# Mutating a nanobody against a Micrococcaceae glutaredoxin

The target is a glutaredoxin family protein from Micrococcaceae.

Target sequence: MSDHVHVEVLTKPGCHLCAEALATTEAACAEFGLSYTETNIENDAALLTQFAEEIPVLRINGTVRDFWKFDPARLRRLLAEATGPSAGR

Starting nanobody, numbered sequentially rather than by an antibody scheme: QVQLVESGGGSVQAGGSLRLSCAASGKTSSIDIMGWFRQAPGKEREGVAALHVENGWTYYADSVKGRFTVSLDNAKNTVYLQMNSLKPEDTALYYCAALTDDGDDAPSGLSNFYWGQGTQVTVSA

This is the structural model for those sequences.
Amino acid sequence: MSDHVHVEVLTKPGCHLCAEALATTEAACAEFGLSYTETNIENDAALLTQFAEEIPVLRINGTVRDFWKFDPARLRRLLAEATGPSAGR
Amino acid sequence: QVQLVESGGGSVQAGGSLRLSCAASGKTSSIDIMGWFRQAPGKEREGVAALHVENGWTYYADSVKGRFTVSLDNAKNTVYLQMNSLKPEDTALYYCAALTDDGDDAPSGLSNFYWGQGTQVTVSA
């Protein structure tokens, strides 16, 4: 079931890798009919402390799955797993 | 649940080479990505290189492209960073990091990154 798949990209201003990461995420999410959230970590002190040097960060259902440069093929596989018949946990 | 131990740091003159090792132990089958970060005195920690364990796909910071190579020895659960053509600005404490797929075991929203204690690299002019 895809109704509980949450895709999130953590970013911050001045992040030179973030545009490519967002484009990769948007393309993959579109293939699966999913949306994604971009979260600016400078608006959350805990996220800033935890992730400032790892951004951009990809999270799926709260779990970090990629960072810096996202692997498009792996991202599609992860989304397929999250939305496929075996996704019911 | 994953422990990382770095080794191979040391002092070298500019133009020299070093090879860092990071041995992983514990629940190593859960590791998706292994990578290297560094922190120079008075600077923020920065990313250096990463390797996706499943398919060998790699990423390098622009400052090290063409000079550094990350690789994996699956039999030893060890990732390496070969550093060639070293420059004084490469002087830093180098950390190994592992990103795991342990969402099942992830405590309440905490990061699933694991870090080593670091190994010092010093490059003299």

All structures and binding effects described here are computed, not measured.

## The edge of CDR3 and acidic residues in CDR1 and CDR2

Round 1. In the binder's CDR3, S108 has no steady contact with the target, while S111 rests against the target's F51. What do S108->G and S111->N do together?

Result: Predicted affinity is essentially unchanged, so the starting design stays. Neither new residue holds a steady contact, which suggests that touching F51 contributes little.

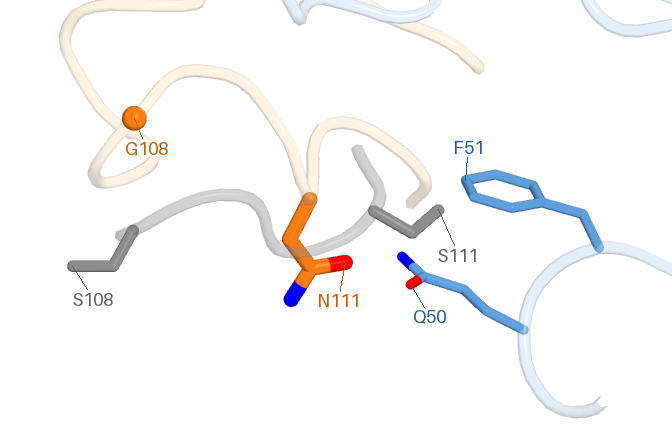
S108->G and S111->N near the target's Q50 and F51, with old side chains in gray, new ones in orange and target residues in blue. Dashes in these pictures mark polar contacts in a single prediction; the text goes by what most predictions agree on, which may be fewer bonds.

Round 2. The binder's E54, in CDR2, forms a salt bridge with the target's R77. How does the shorter acid of E54->D compare?

Result: The two come out level in the prediction, and the mutation is set aside. Aspartate still reaches R77, so either length seems to serve.

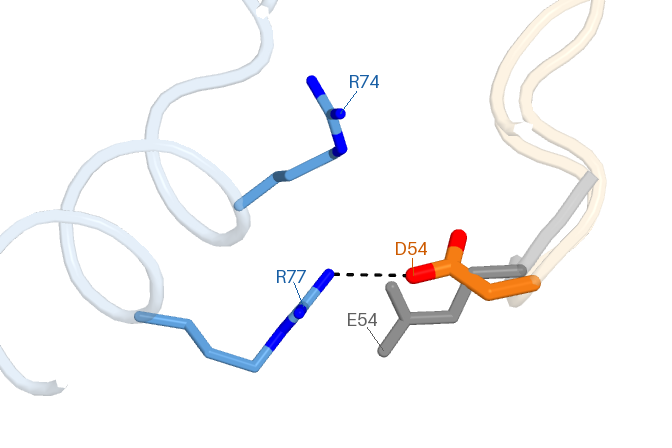
The binder's E54->D beside the target's R74 and R77.

Round 3. D32 in CDR1 forms salt bridges with the target's R65 and R74 and also lies against R74. What follows from D32->W?

Result: The variant is a poorer predicted binder and is dropped. It has no reliable placement on the target, plausibly because a bulky neutral ring cannot replace the charge that pairs with the arginines.

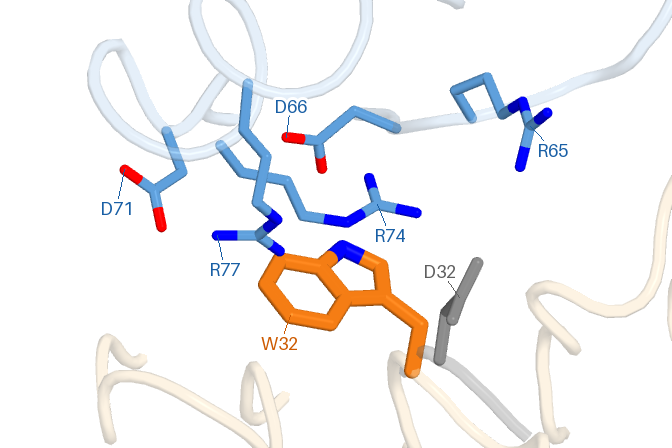
D32->W with the target's R65, D66, D71, R74 and R77.

## Along the target's strand from V64 to F67

Round 4. I33 in CDR1 sits against the target's D66 and F67, and N112 in CDR3 hydrogen-bonds to the backbone of the target's V64. How does the design fare with I33->F and N112->L?

Result: It comes out far behind in the prediction and is discarded. No dependable binding position emerges. Leucine cannot make a side-chain hydrogen bond and phenylalanine may crowd the strand, but their effects cannot be separated.

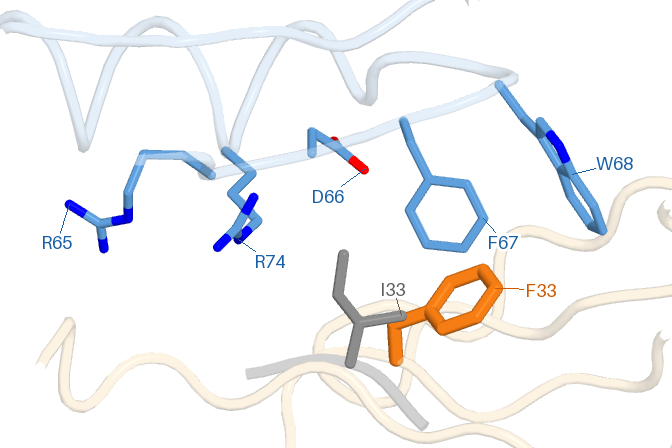
I33->F with the target's R65, D66, F67, W68 and R74.

Round 5. L99 in CDR3 lies across the target's V64, R65 and F67. What is the effect of L99->I?

Result: The modelled interface is about as good as before, and leucine stays. Isoleucine loses R65 but keeps V64 and F67, so covering this greasy pair appears to matter most.

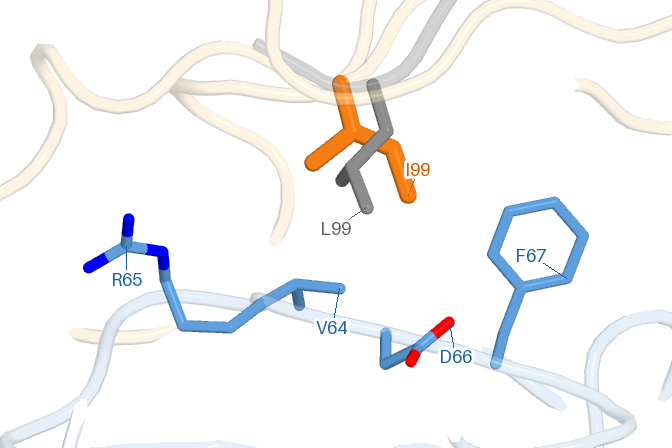
L99->I with the target's V64, R65, D66 and F67.

Round 6. With the same leucine on the target's V64, R65 and F67, what does L99->A do?

Result: Predicted affinity decreases sharply, and the mutation is rejected. The binder's placement becomes uncertain. A methyl group is probably too small to cover V64 and F67, leaving a gap in the middle of the interface.

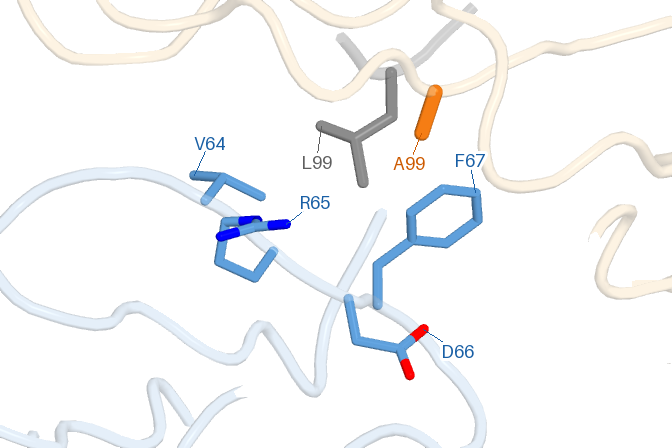
L99->A with the target's strand from V64 to F67.

Round 7. In CDR1, D32 pairs with the target's R65 and R74, and I33 touches its D66 and F67. What happens with D32->E and I33->K?

Result: The pair is expected to enhance affinity, and this becomes the best design so far. E32 keeps the salt bridges, though it no longer lies against R74. K33 still touches F67, and adds a salt bridge to D66 and hydrogen bonds to the backbone of the target's F67 and K69. Lysine's chemistry suits this spot, with a carbon chain for the ring and a charged tip for the oxygens, although neither mutation is tested alone.

Elsewhere, the binder's E44 gains a salt bridge to the target's K12, and L99 reaches D66. The binder's Y59 and F113 lose touch with the target's W68 and V64, respectively.

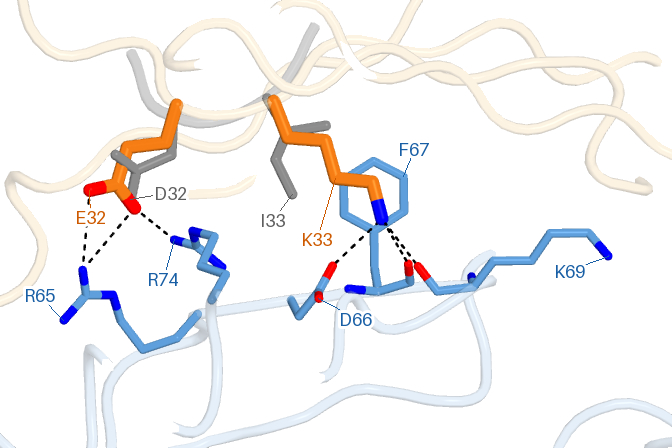
D32->E and I33->K with the target's R65, D66, F67, K69 and R74.

Round 8. In CDR3, G103 only grazes the target's T63, while F113 rests on the target's E54 and F67. What comes of G103->S with F113->H?

Result: The modelled interface deteriorates, so neither is kept. S103 has no steady contact. H113 touches the same residues as before and adds a hydrogen bond to the target's E54. A polar ring may be a poorer partner for F67, though the serine could also restrict the loop.

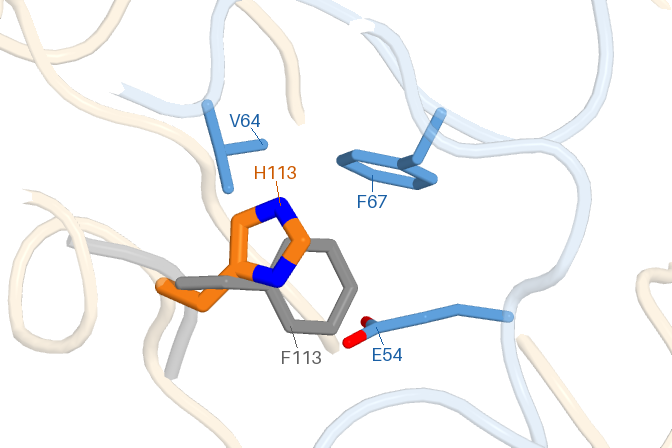
F113->H with the target's E54, V64 and F67.

Round 9. Y59 in CDR2 lies against the target's K69 and D71, and L99 spans its V64 to F67. How do Y59->F and L99->Y fare?

Result: This is a much poorer predicted binder, and it is dropped. The model cannot place it with confidence. Tyrosine may be too large for a site that accepts leucine and isoleucine, but the loss of Y59's hydroxyl may also count.

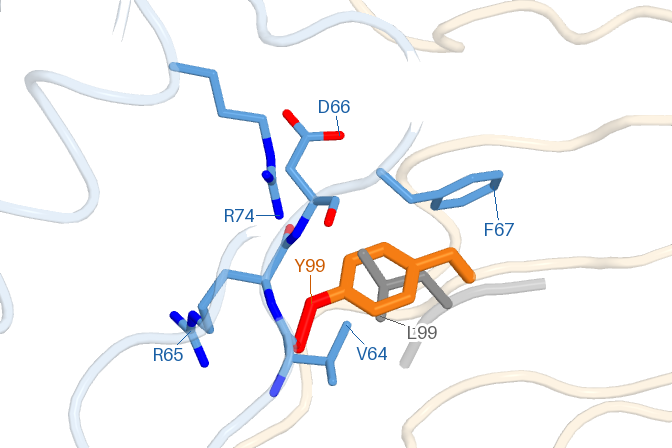
L99->Y with the target's V64, R65, D66, F67 and R74.

## CDR2 and the surface around the target's D71

Round 10. H52 in CDR2 initially hydrogen-bonds to the target's D66, but in the best design so far it rests against D71 and R74. What does H52->F do?

Result: Predicted affinity holds steady, and histidine is retained. Phenylalanine touches the same residues, suggesting that a flat ring is enough here.

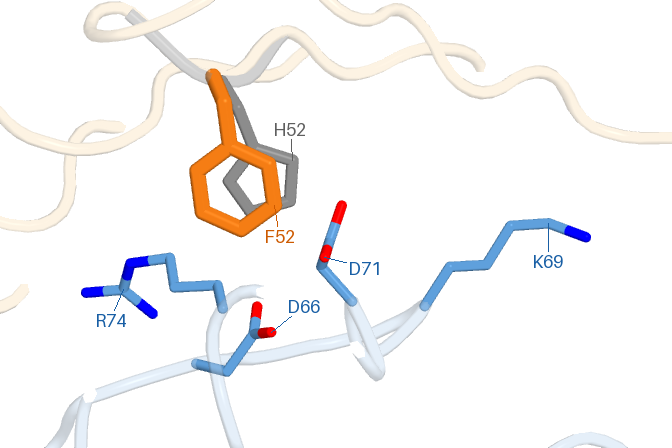
H52->F with the target's D66, K69, D71 and R74.

Round 11. Y59 touches the target's K69 and D71, and G103 brushes its T63. What is the outcome of Y59->R with G103->L?

Result: The pair is expected to reduce affinity greatly and is discarded. No trustworthy arrangement of the complex is found. Arginine might be repelled by K69, or leucine might distort a loop that needs glycine's flexibility.

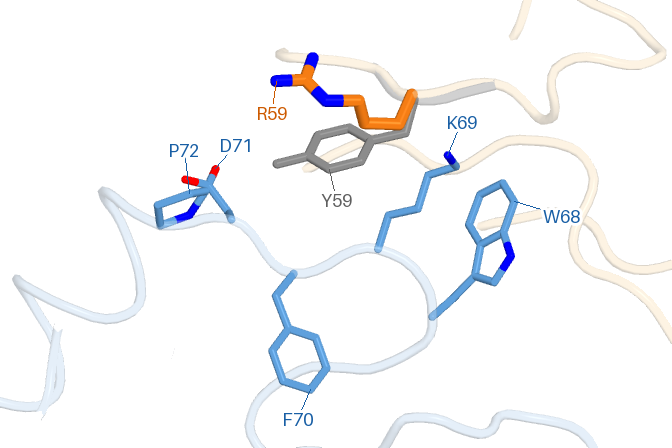
Y59->R, laid onto the earlier design's pose, with the target's W68, K69, F70, D71 and P72.

Round 12. K33 engages the target's D66, F67 and K69, while H52 rests on its D71 and R74. What do K33->R and H52->F do together?

Result: The variant falls far behind in the prediction, and both mutations are left out. Its position on the target is unresolved. Since H52->F alone makes little difference, suspicion falls on arginine, by itself or in combination. Its broad, flat tip may not fit where lysine's compact one does.

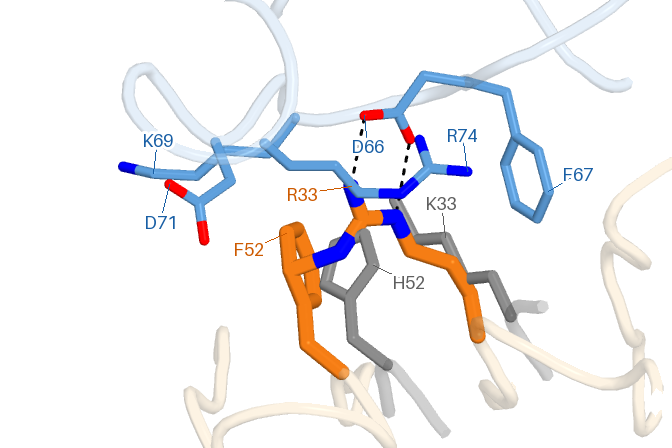
K33->R and H52->F with the target's D66, F67, K69, D71 and R74.

Round 13. In CDR2, the binder's E54 pairs with the target's R77, and W57 lies against the target's D71. How does E54->D with W57->R compare?

Result: Predicted affinity increases, making this the best design so far. D54 keeps the bridge to R77, and R57 forms a new one with D71. Because E54->D is neutral in the starting design, the gain probably comes from giving D71 an opposite charge in place of a neutral ring.

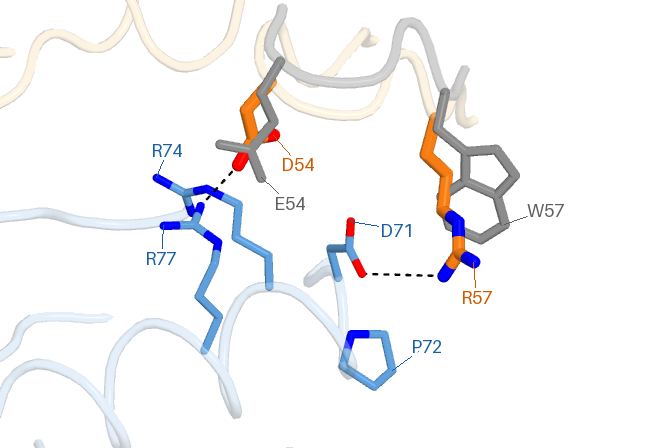
The binder's E54->D and W57->R with the target's D71, P72, R74 and R77.

## Around the target's F67 and its arginines

Round 14. The binder's E32 bridges to the target's R65 and R74, and F113 rests on the target's E54 and F67. What follows from E32->F and F113->Q?

Result: The modelled interface deteriorates badly, and the pair is rejected. F32 lies against R65, D66 and R74 without salt bridges. Q113 hydrogen-bonds to the target's E54 but leaves F67. The binder's H52, Y59 and L99 also lose contacts, while its F37 gains one with the target's W68. Either mutation could be responsible, as an aromatic ring at 32 and a polar residue at 113 each appear in earlier setbacks.

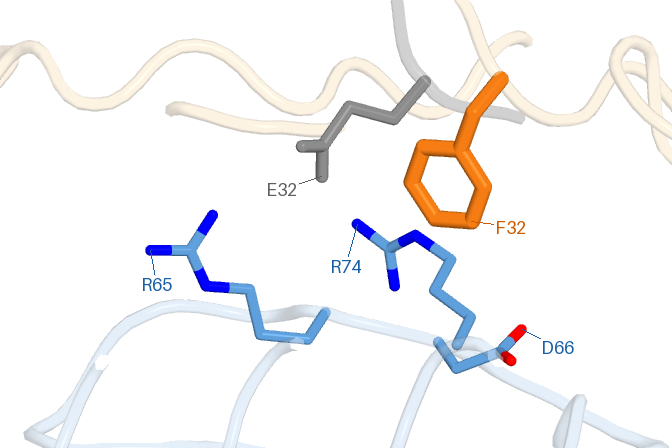
E32->F with the target's R65, D66 and R74.

Round 15. Starting again from F113 on the target's E54 and F67, what does F113->V do?

Result: It ties with the best design so far in the prediction, so phenylalanine stays. Valine keeps both contacts, suggesting that hydrophobic character matters more than a ring. Other contacts shift without net benefit: the binder's D54 gains a salt bridge to the target's R74, for example, while L99 loses D66.

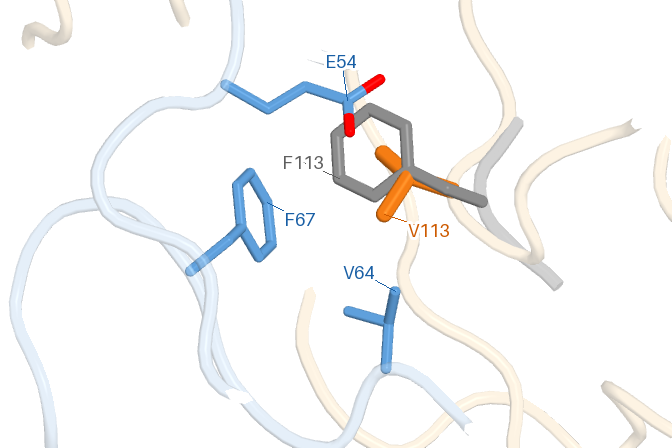
F113->V with the target's E54, V64 and F67.

Round 16. N55 in CDR2 hydrogen-bonds to the target's D71. What is the effect of N55->E?

Result: Predicted affinity barely moves, and the mutation is not adopted. Glutamate gains a salt bridge to the target's R77 but sits near the like-charged D71, so attraction and repulsion may cancel.

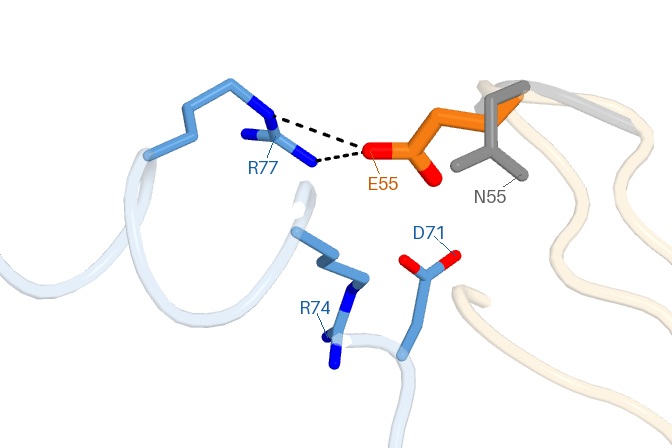
N55->E with the target's D71, R74 and R77.

Round 17. M34 in CDR1 makes no steady contact with the target. How does M34->Y fare?

Result: The variant is a better predicted binder and becomes the best design so far. Tyrosine only skims the target's F67, so contacts do not explain the gain. It may help support CDR1 from within.

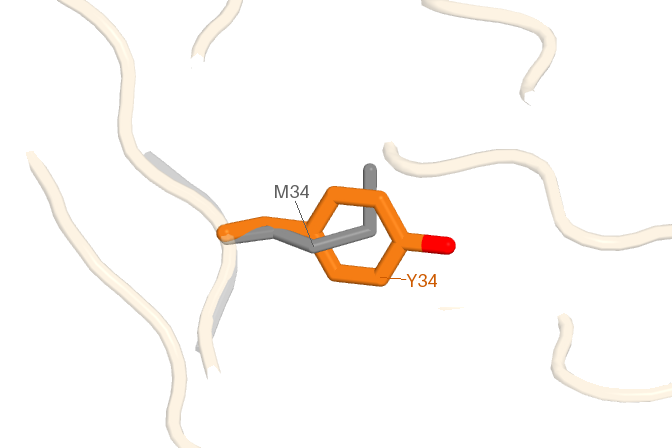
M34->Y, with no target residue close enough to be drawn.

Round 18. Y34 skims the target's F67, and A106 in CDR3 has no steady contact. What comes of Y34->W with A106->P?

Result: The modelled interface is neither better nor worse, and neither mutation is kept. W34 also just grazes F67 and P106 has no steady contact, while the binder's E32 settles against the target's R74. Either large ring seems acceptable at 34.

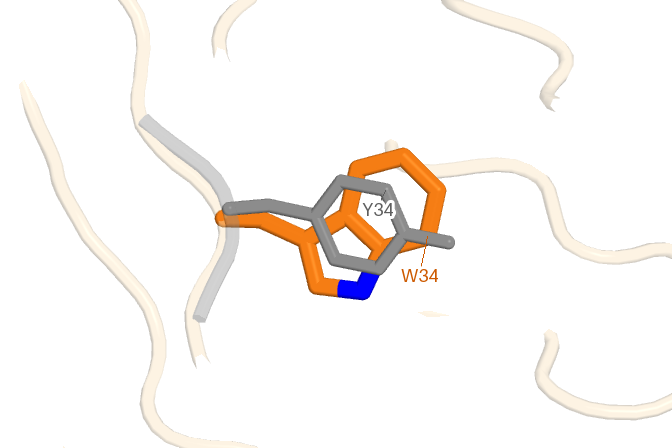
Y34->W, with no target residue near enough to show.

## What this target wants from a binder

The best design overall comes from round 17 and carries D32->E, I33->K, M34->Y, E54->D and W57->R. It is a far better predicted binder than the starting nanobody, and its interface is modelled with confidence.

Final sequence: QVQLVESGGGSVQAGGSLRLSCAASGKTSSIEKYGWFRQAPGKEREGVAALHVDNGRTYYADSVKGRFTVSLDNAKNTVYLQMNSLKPEDTALYYCAALTDDGDDAPSGLSNFYWGQGTQVTVSA

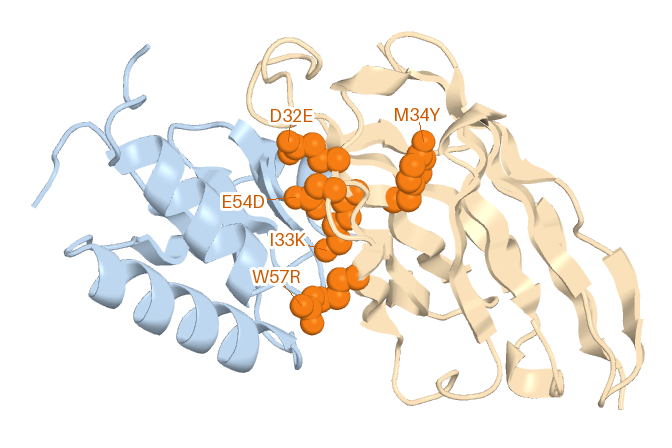
The whole final complex, with the target in pale blue, the binder in pale orange and the side chains that differ from the start as orange spheres.

The predictions favor matched charges across CDR1 and CDR2. That means an acid at binder position 32 for the target's R65 and R74, lysine at 33 for D66 and the nearby backbone, either acid at 54 for R77, and arginine at 57 for D71.

They also favor hydrophobic cover for the target's V64 and F67: leucine or isoleucine at binder position 99, supported on F67 by phenylalanine or valine at 113. Histidine or phenylalanine serves at 52, and a large aromatic residue is favored at 34 despite little direct contact. The binder's Y59, G103 and N112 are prudent to keep, although they change only in paired mutations.

The clearest things to avoid are alanine at 99 and tryptophan at 32. Paired mutations also argue, less firmly, against phenylalanine at 32, phenylalanine or arginine at 33, tyrosine at 99 and polar residues at 113. An added salt bridge may bring no predicted gain when it places a side chain beside a like charge, as glutamate at 55 illustrates.